Design review of a minibinder against a cupin domain

The site on this (S)-ureidoglycine aminohydrolase cupin domain-containing protein posed a largely polar problem. Its strands mixed charged and hydroxyl-bearing side chains with aromatic rings, beside a proline-rich loop, so a binder had to replace the hydrogen bonds these groups would otherwise make with water.

Target sequence: MRYHSSQPADDSVVPIQQAAQREPSGTPPAHLLLTPAPVCRNFTDYRSVDGAFTCGTWDSTPYHRSAMFYHHYELMYLLDGSVTFIDEIGRTETFVRGDIFLVEQSAQCSWESREDVAKVYAIYRPA

Starting 92-residue minibinder: GELSEEEIEALLKEYFGIVSDLEERLKTASPKEAAKIMAIINAIYIAILQALSGGPPDVEEAYNNLDEYSDSELADIYDEKQEMKAEWEAAQ

This is the structural model for those sequences.
């Protein structure tokens, strides 16, 4: 389903729906997974027409994936659970429920969640 | 290389058909098999994005480059193409 403002004068504020409308969705690539594949769920609340900006909510069962290179900016607000990021020189950050953080474009880091985790996310992928 | 509307329709028919077969296999897949099947579905969906953006679709290349996308990006791509598939099937 496509969404866009129908009129400039009728701009709207888009809520982020944290409710359990999330559906089973794509998972981390198998070749990056260091643990069994998680069950991930997602709901995108907004996707810009050019595809450069998206936001929504996502949750997952536990998993550990090896480092990947971020080609975009991703702001995350943890709704539940925890996650640990480790970059390529071993710097470690662990975030918990209520934390808000940004993974910057060009970051190279792993993801380890040892419990169910849920987040609000906002993604900006420059052209 | 921009594909014609007719070429896009043929690609969607082929690729969404393959995804339907994979989804049927998911019903009885082990966790390891399910992860591989989901990766293949994501690769097919990225190949559809390639075609719609005017590039040549390449499922094998997309599969080998899945690490170009974050976990949330892959989830969003999957959801978008699942919606597209449902709309496409309803229009047939």
């Amino acid at each position: 389903m496509r969404y866009h403002s129908s009129q400039p004068a009728d701009d709207s504020v888009v809520p982020i729906q944290q409710a359990a409308q999330r559906e089973p969705s794509g998972t981390p690539p198998a070749h990056l997974l260091l643990t069994p594949a998680p069950v991930c769920r997602n709901f995108t609340d907004y996707r810009s027409v050019d595809g450069a900006f998206t936001c929504g909510t996502w949750d997952s069962t536990p998993y550990h994936r090896s480092a990947m290179f971020y080609h975009h900016y991703e702001l995350m607000y943890l709704l539940d659970g925890s996650v640990t990021f480790i970059d390529e020189i071993g710097r470690t950050e662990t975030f918990v429920r209520g934390d808000i953080f940004l993974v910057e474009q060009s970051a190279q880091c792993s993801w380890e969640s040892r419990e169910d985790v849920a987040k609000v996310y906002a993604i900006y992928r420059p052209a | 290389g921009e594909l014609s509307e007719e070429e896009i329709e043929a690609l969607l028919k082929e690729y969404f058909g393959i995804v339907s077969d994979l989804e049927e296999r998911l019903k009885t897949a082990s966790p390891k098999e399910a992860a591989k099947i989901m990766a293949i579905i994501n690769a097919i969906y990225i190949a559809i994005l390639q075609a719609l953006s005017g590039g040549p679709p390449d499922v094998e290349e997309a599969y080998n480059n899945l690490d170009e996308y974050s976990d949330s990006e892959l989830a969003d791509i999957y959801d978008e193409k699942q919606e597209m598939k449902a709309e496409w099937e309803a229009a047939q």

All structures and outcomes here were model predictions, and experiments might show otherwise. Each candidate was a mutant of the current lead, initially the starting binder.

The p.Asp76Ser variant was predicted to bind about as well as the current lead and was not kept. In helix 4, the aspartate had formed a salt bridge with target Arg47, hydrogen-bonded to Thr44 and touched Thr54. Serine hydrogen-bonded to both Thr44 and Arg47, suggesting that the charge was dispensable. Binder Ala75 and Asp79 lost their bonds to target Ser25.

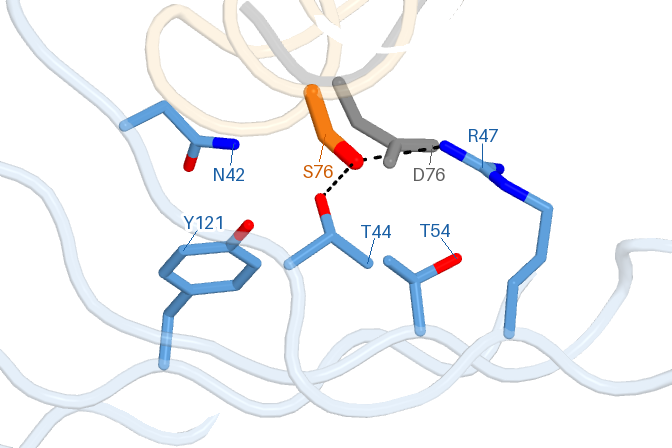
Binder p.Asp76Ser, with the old side chain gray, the new one orange, and target residues including Thr44 and Arg47 blue. These views use one predicted model apiece and draw its polar contacts as dashes; the text follows the consensus of the predictions, so the two can differ.

The p.Glu68Leu + p.Glu73Ile candidate registered a drop in predicted affinity and could not be placed reliably. Binder Glu68, in helix 3, had rested against target His71, while Glu73, in helix 4, had hydrogen-bonded to target His72 and paired with Arg125. Hydrocarbon side chains could not supply those polar bonds, though neither mutation was isolated.

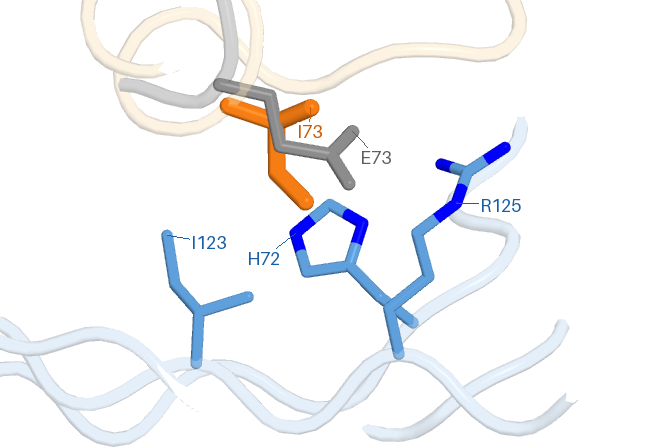
Binder p.Glu73Ile with target His72, Ile123 and Arg125.

After p.Tyr78Leu, predicted affinity was lower, with no dependable pose. The helix 4 tyrosine had lain against target Ser25 and Gly26, where a flat ring may have covered the loop backbone better than branched leucine could.

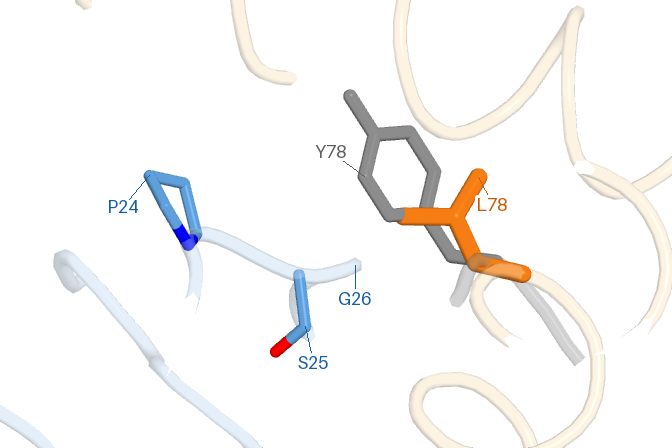
Binder p.Tyr78Leu with target Pro24, Ser25 and Gly26.

With p.Ser70Tyr + p.Glu73Thr in place, modelled binding fell and the arrangement became uncertain. The serine, in the loop before helix 4, had hydrogen-bonded to target His72 and Glu74. Tyrosine may have crowded that spot, and threonine lacked the charge to pair with target Arg125. Either could have been responsible.

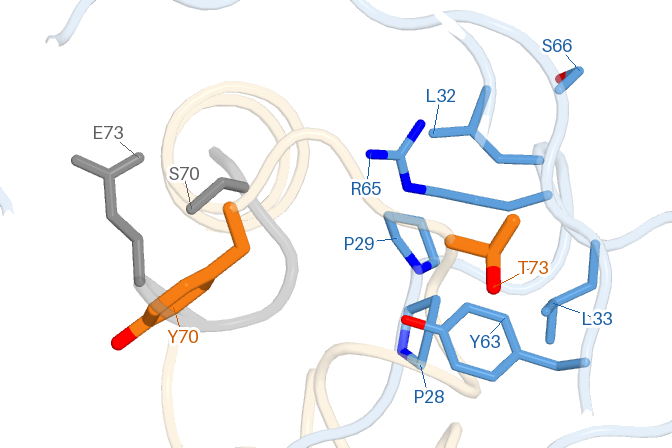
Binder p.Ser70Tyr + p.Glu73Thr laid onto the earlier pose, with target Pro29, Leu32, Tyr63 and Arg65.

For p.Met38Gly, computed binding strength persisted, and the current lead stayed. The helix 2 methionine had only grazed target Ser25, Gly26 and Thr27, so glycine, which made no lasting contact, apparently gave up little.

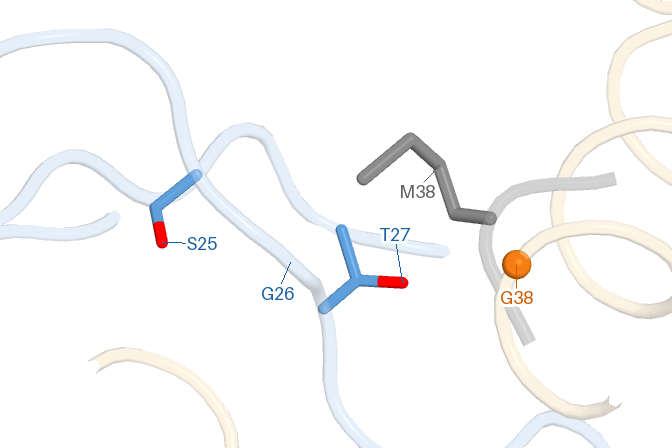
Binder p.Met38Gly with target Ser25, Gly26 and Thr27.

The p.Asp71Leu + p.Glu73Trp variant was a weaker predicted binder than the current lead, with no reliable placement. Binder Asp71, in helix 4, had hydrogen-bonded to target Tyr63 and paired with Arg65. The mutations removed the acidic partners of target Arg65 and Arg125 together, a plausible cost that could not be divided between them.

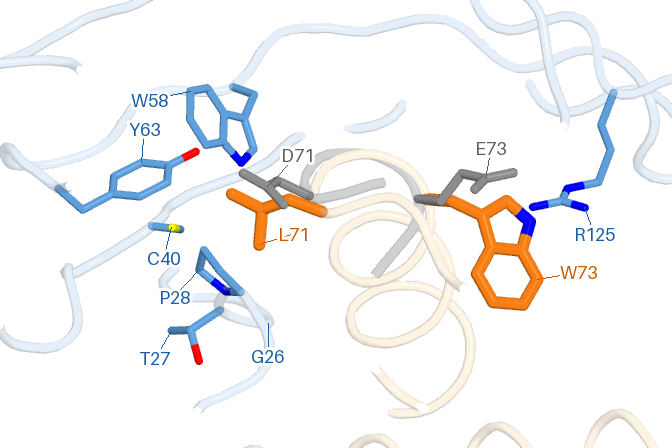
Binder p.Asp71Leu + p.Glu73Trp laid onto the earlier pose, with target Trp58, Tyr63 and Arg125.

The p.Glu83Phe candidate came out about level in predicted affinity and was set aside. The helix 4 glutamate had no regular partner, whereas phenylalanine touched target Met1. A probably mobile chain end may have offered little, and binder Ala75 and Asp79 lost their bonds to target Ser25.

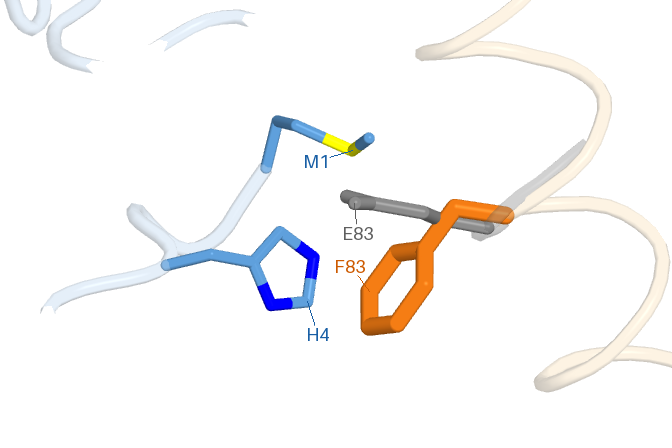
Binder p.Glu83Phe with target Met1 and His4.

After p.Met38Arg, predicted affinity was higher, and this candidate became the current lead. Arginine merely brushed target Pro24, Ser25 and Thr27. Elsewhere, binder Asp67 gained packing and a hydrogen bond with target His31, while binder Leu74 left target Pro29 and the bonds to target Ser25 disappeared. These mixed changes did not clearly explain the gain.

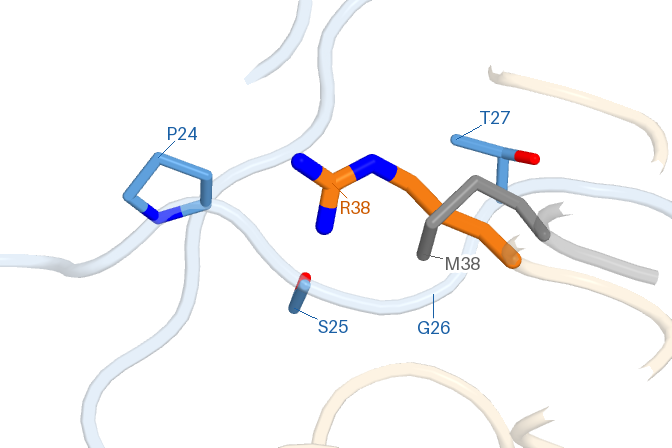
Binder p.Met38Arg with target Pro24, Ser25 and Thr27.

With p.Glu73Ser in place, modelled binding fell sharply and no trustworthy pose emerged. Glutamate had packed against target Ile123 while engaging His72 and Arg125. Serine was polar but short and neutral, so this single mutation suggested that reach, charge or both mattered.

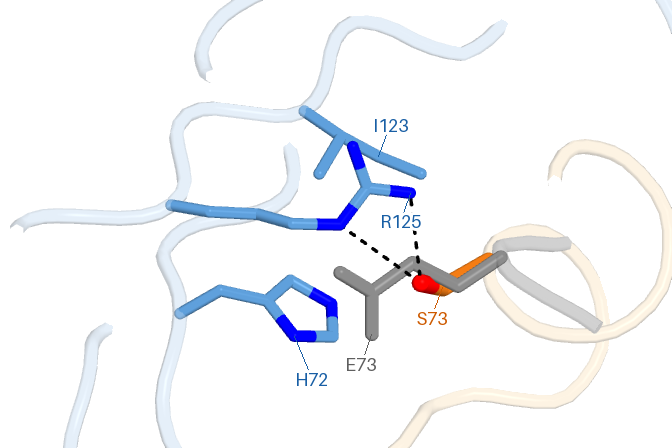
Binder p.Glu73Ser with target His72, Ile123 and Arg125.

For p.Ser72Ile, computed binding strength shrank greatly, leaving the complex poorly defined. The helix 4 serine had sat against target Tyr121 and hydrogen-bonded to Glu74 and Lys119. Isoleucine probably crowded those charged strand residues while offering them no hydroxyl.

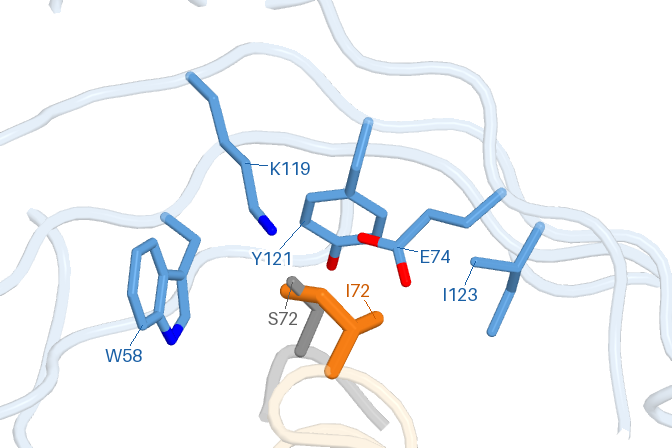
Binder p.Ser72Ile with target Glu74, Lys119 and Tyr121.

The p.Arg38Ser variant was predicted to bind far more weakly than the current lead and lacked a settled pose. Arginine's glancing contacts with target Pro24, Ser25 and Thr27 did not explain so large a loss, particularly as glycine had earlier matched methionine here.

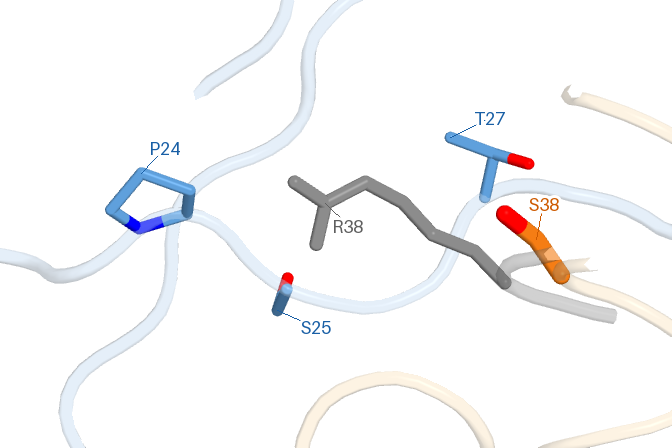
Binder p.Arg38Ser with target Pro24, Ser25 and Thr27.

The p.Asp67Asn + p.Asp79Lys candidate showed a steep drop in predicted affinity, and its placement was uncertain. Binder Asp67, in helix 3, had engaged target His31 and Leu32, and binder Asp79, in helix 4, had hydrogen-bonded to target Asn42. Neutralizing one acid and reversing the other may have suited this arginine-rich site poorly, but their effects were not separated.

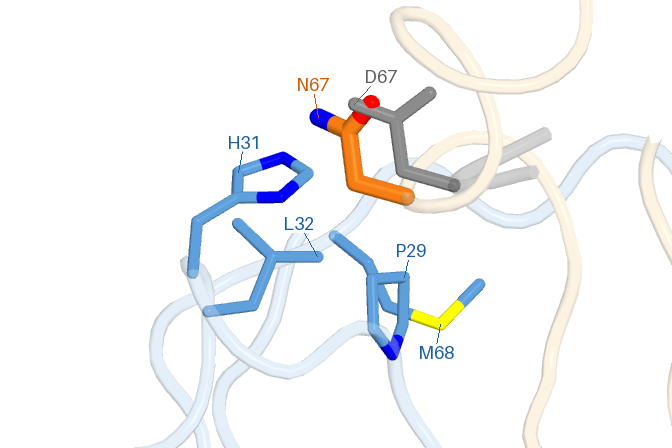
Binder p.Asp67Asn with target His31 and Leu32.

After p.Asp76Ala, predicted affinity was about the same, and aspartate was retained. Alanine gave up the side-chain bonds to target Thr44 and Arg47, although a backbone hydrogen bond linked it to Arg47. New packing of binder Glu73 against target Arg125, and of binder Leu74 against target Pro29, may have compensated.

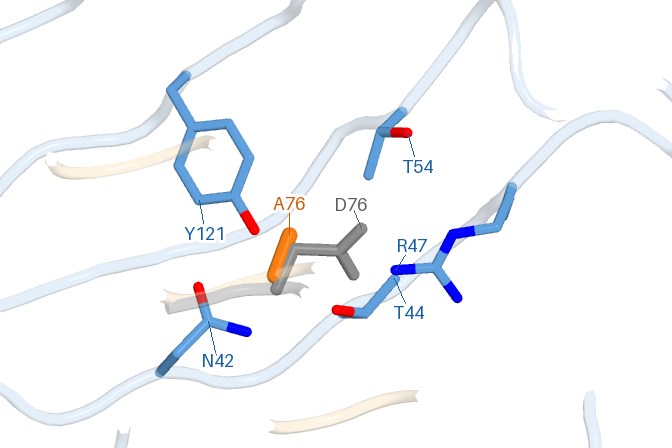
Binder p.Asp76Ala with target Thr44, Arg47 and Thr54.

With p.Leu66Ile in place, modelled binding fell heavily, with no convincing pose. The helix 3 leucine had leaned on target Pro29. Isoleucine is the same size but branches nearer the backbone, which may have spoiled that fit or strained the helix.

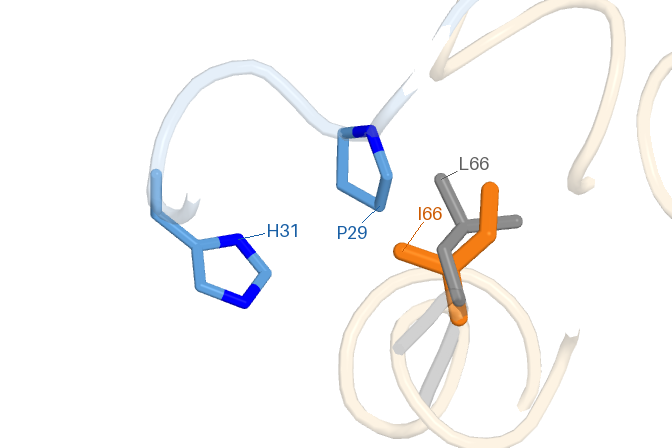
Binder p.Leu66Ile with target Pro29 and His31.

For p.Tyr78Lys, computed binding strength shrank severely and the binder's position was unresolved. Flexible, charged lysine replaced the ring covering target Ser25 and Gly26. Taken with the leucine result, this suggested a preference for tyrosine's broad face.

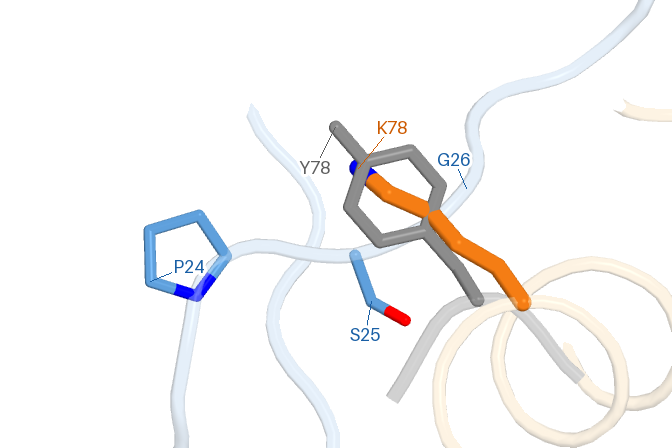
Binder p.Tyr78Lys with target Pro24, Ser25 and Gly26.

The p.Lys32Glu variant was a far stronger predicted binder and became the current lead, carrying Arg38 forward. Neither residue at this helix 2 position held a lasting target contact, and the only addition was binder Arg38 settling against target Pro24. The charge reversal may have complemented the site's basic residues at a distance, but direct contacts did not account for the size of the gain.

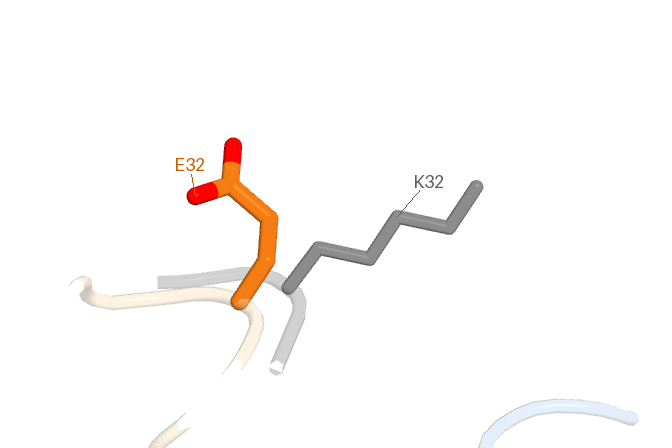
Binder p.Lys32Glu, with no target residue near enough to draw.

The p.Ala75Gln candidate came out far lower in predicted affinity and could not be positioned with confidence. The helix 4 alanine had nestled against target Asn42, where there was probably too little room for glutamine.

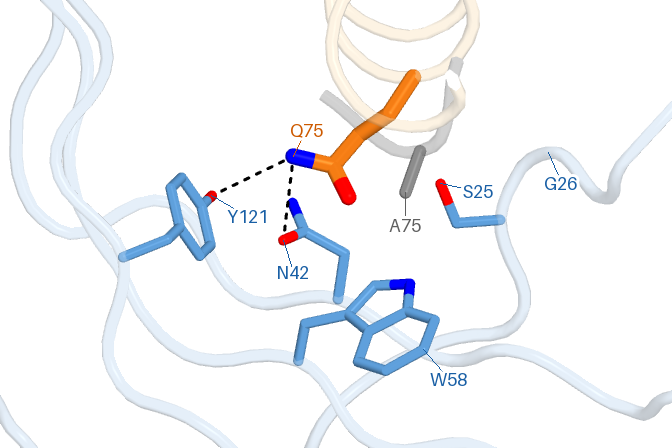
Binder p.Ala75Gln with target Ser25, Asn42 and Trp58.

After p.Asp76Glu + p.Lys81Gly, predicted affinity was higher, and both mutations were kept. Longer by one methylene, Glu76 exchanged target Thr44 and Arg47 for hydrogen bonds and packing with Thr54 and Tyr121 and a salt bridge with Arg125. Position 81, also in helix 4, had no consistent contact before or after. Binder Glu32 now hydrogen-bonded to the backbone of target Ala37, and binder Arg38 met target Ser25. Glutamate's reach was a plausible explanation, but neither mutation was tested alone.

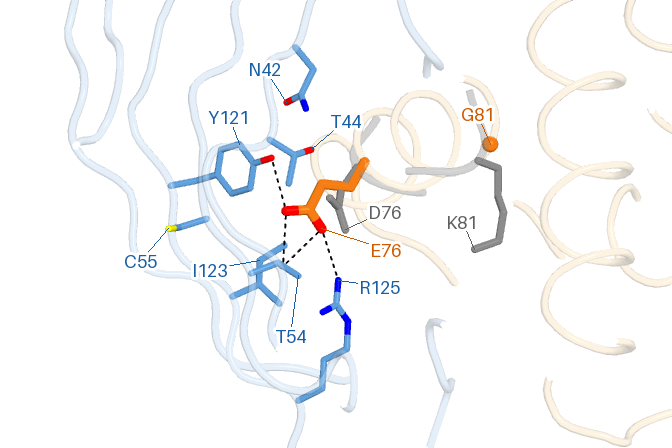
Binder p.Asp76Glu + p.Lys81Gly with target Thr54, Tyr121 and Arg125.

The best design overall was p.Lys32Glu + p.Met38Arg + p.Asp76Glu + p.Lys81Gly. It was predicted to bind far better than the start, with a confidently modelled interface.

Final sequence: GELSEEEIEALLKEYFGIVSDLEERLKTASPEEAAKIRAIINAIYIAILQALSGGPPDVEEAYNNLDEYSDSELAEIYDEGQEMKAEWEAAQ

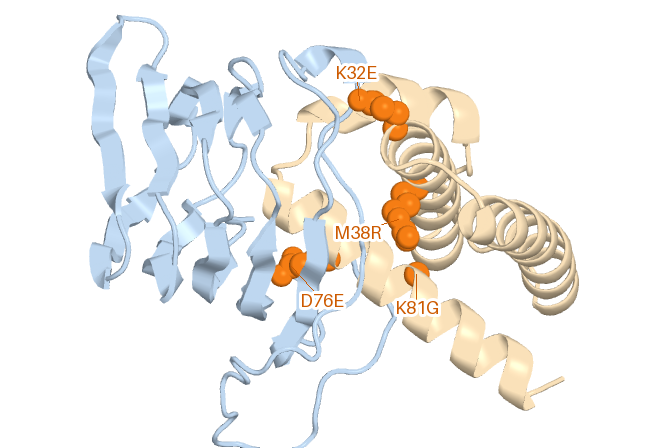
The final complex, with the target pale blue, the binder pale orange and side chains differing from the start as orange spheres.

The predictions favored an acidic, closely fitted binder face running from helix 3 through helix 4. On it, Asp71 met target Arg65, Glu73 and Glu76 met target Arg125, and Glu80 and Glu83 met target Arg47, while Asp67 and Asp79 supplied hydrogen bonds. Among these acids, Glu73 had the clearest individual support, whereas positions 76 and 83 tolerated neutral replacements. The models also favored small hydroxyl side chains facing target Glu74, at binder position 72 and less certainly 70, along with leucine at 66, alanine at 75 and tyrosine at 78. In helix 2 they preferred Glu32 and Arg38, for less evident reasons. They argued against trading the central polar residues for hydrophobic ones, shortening Glu73, enlarging Ser72 or Ala75, putting serine at 38, or reshaping Leu66 and Tyr78 where they met the target's proline-rich loop.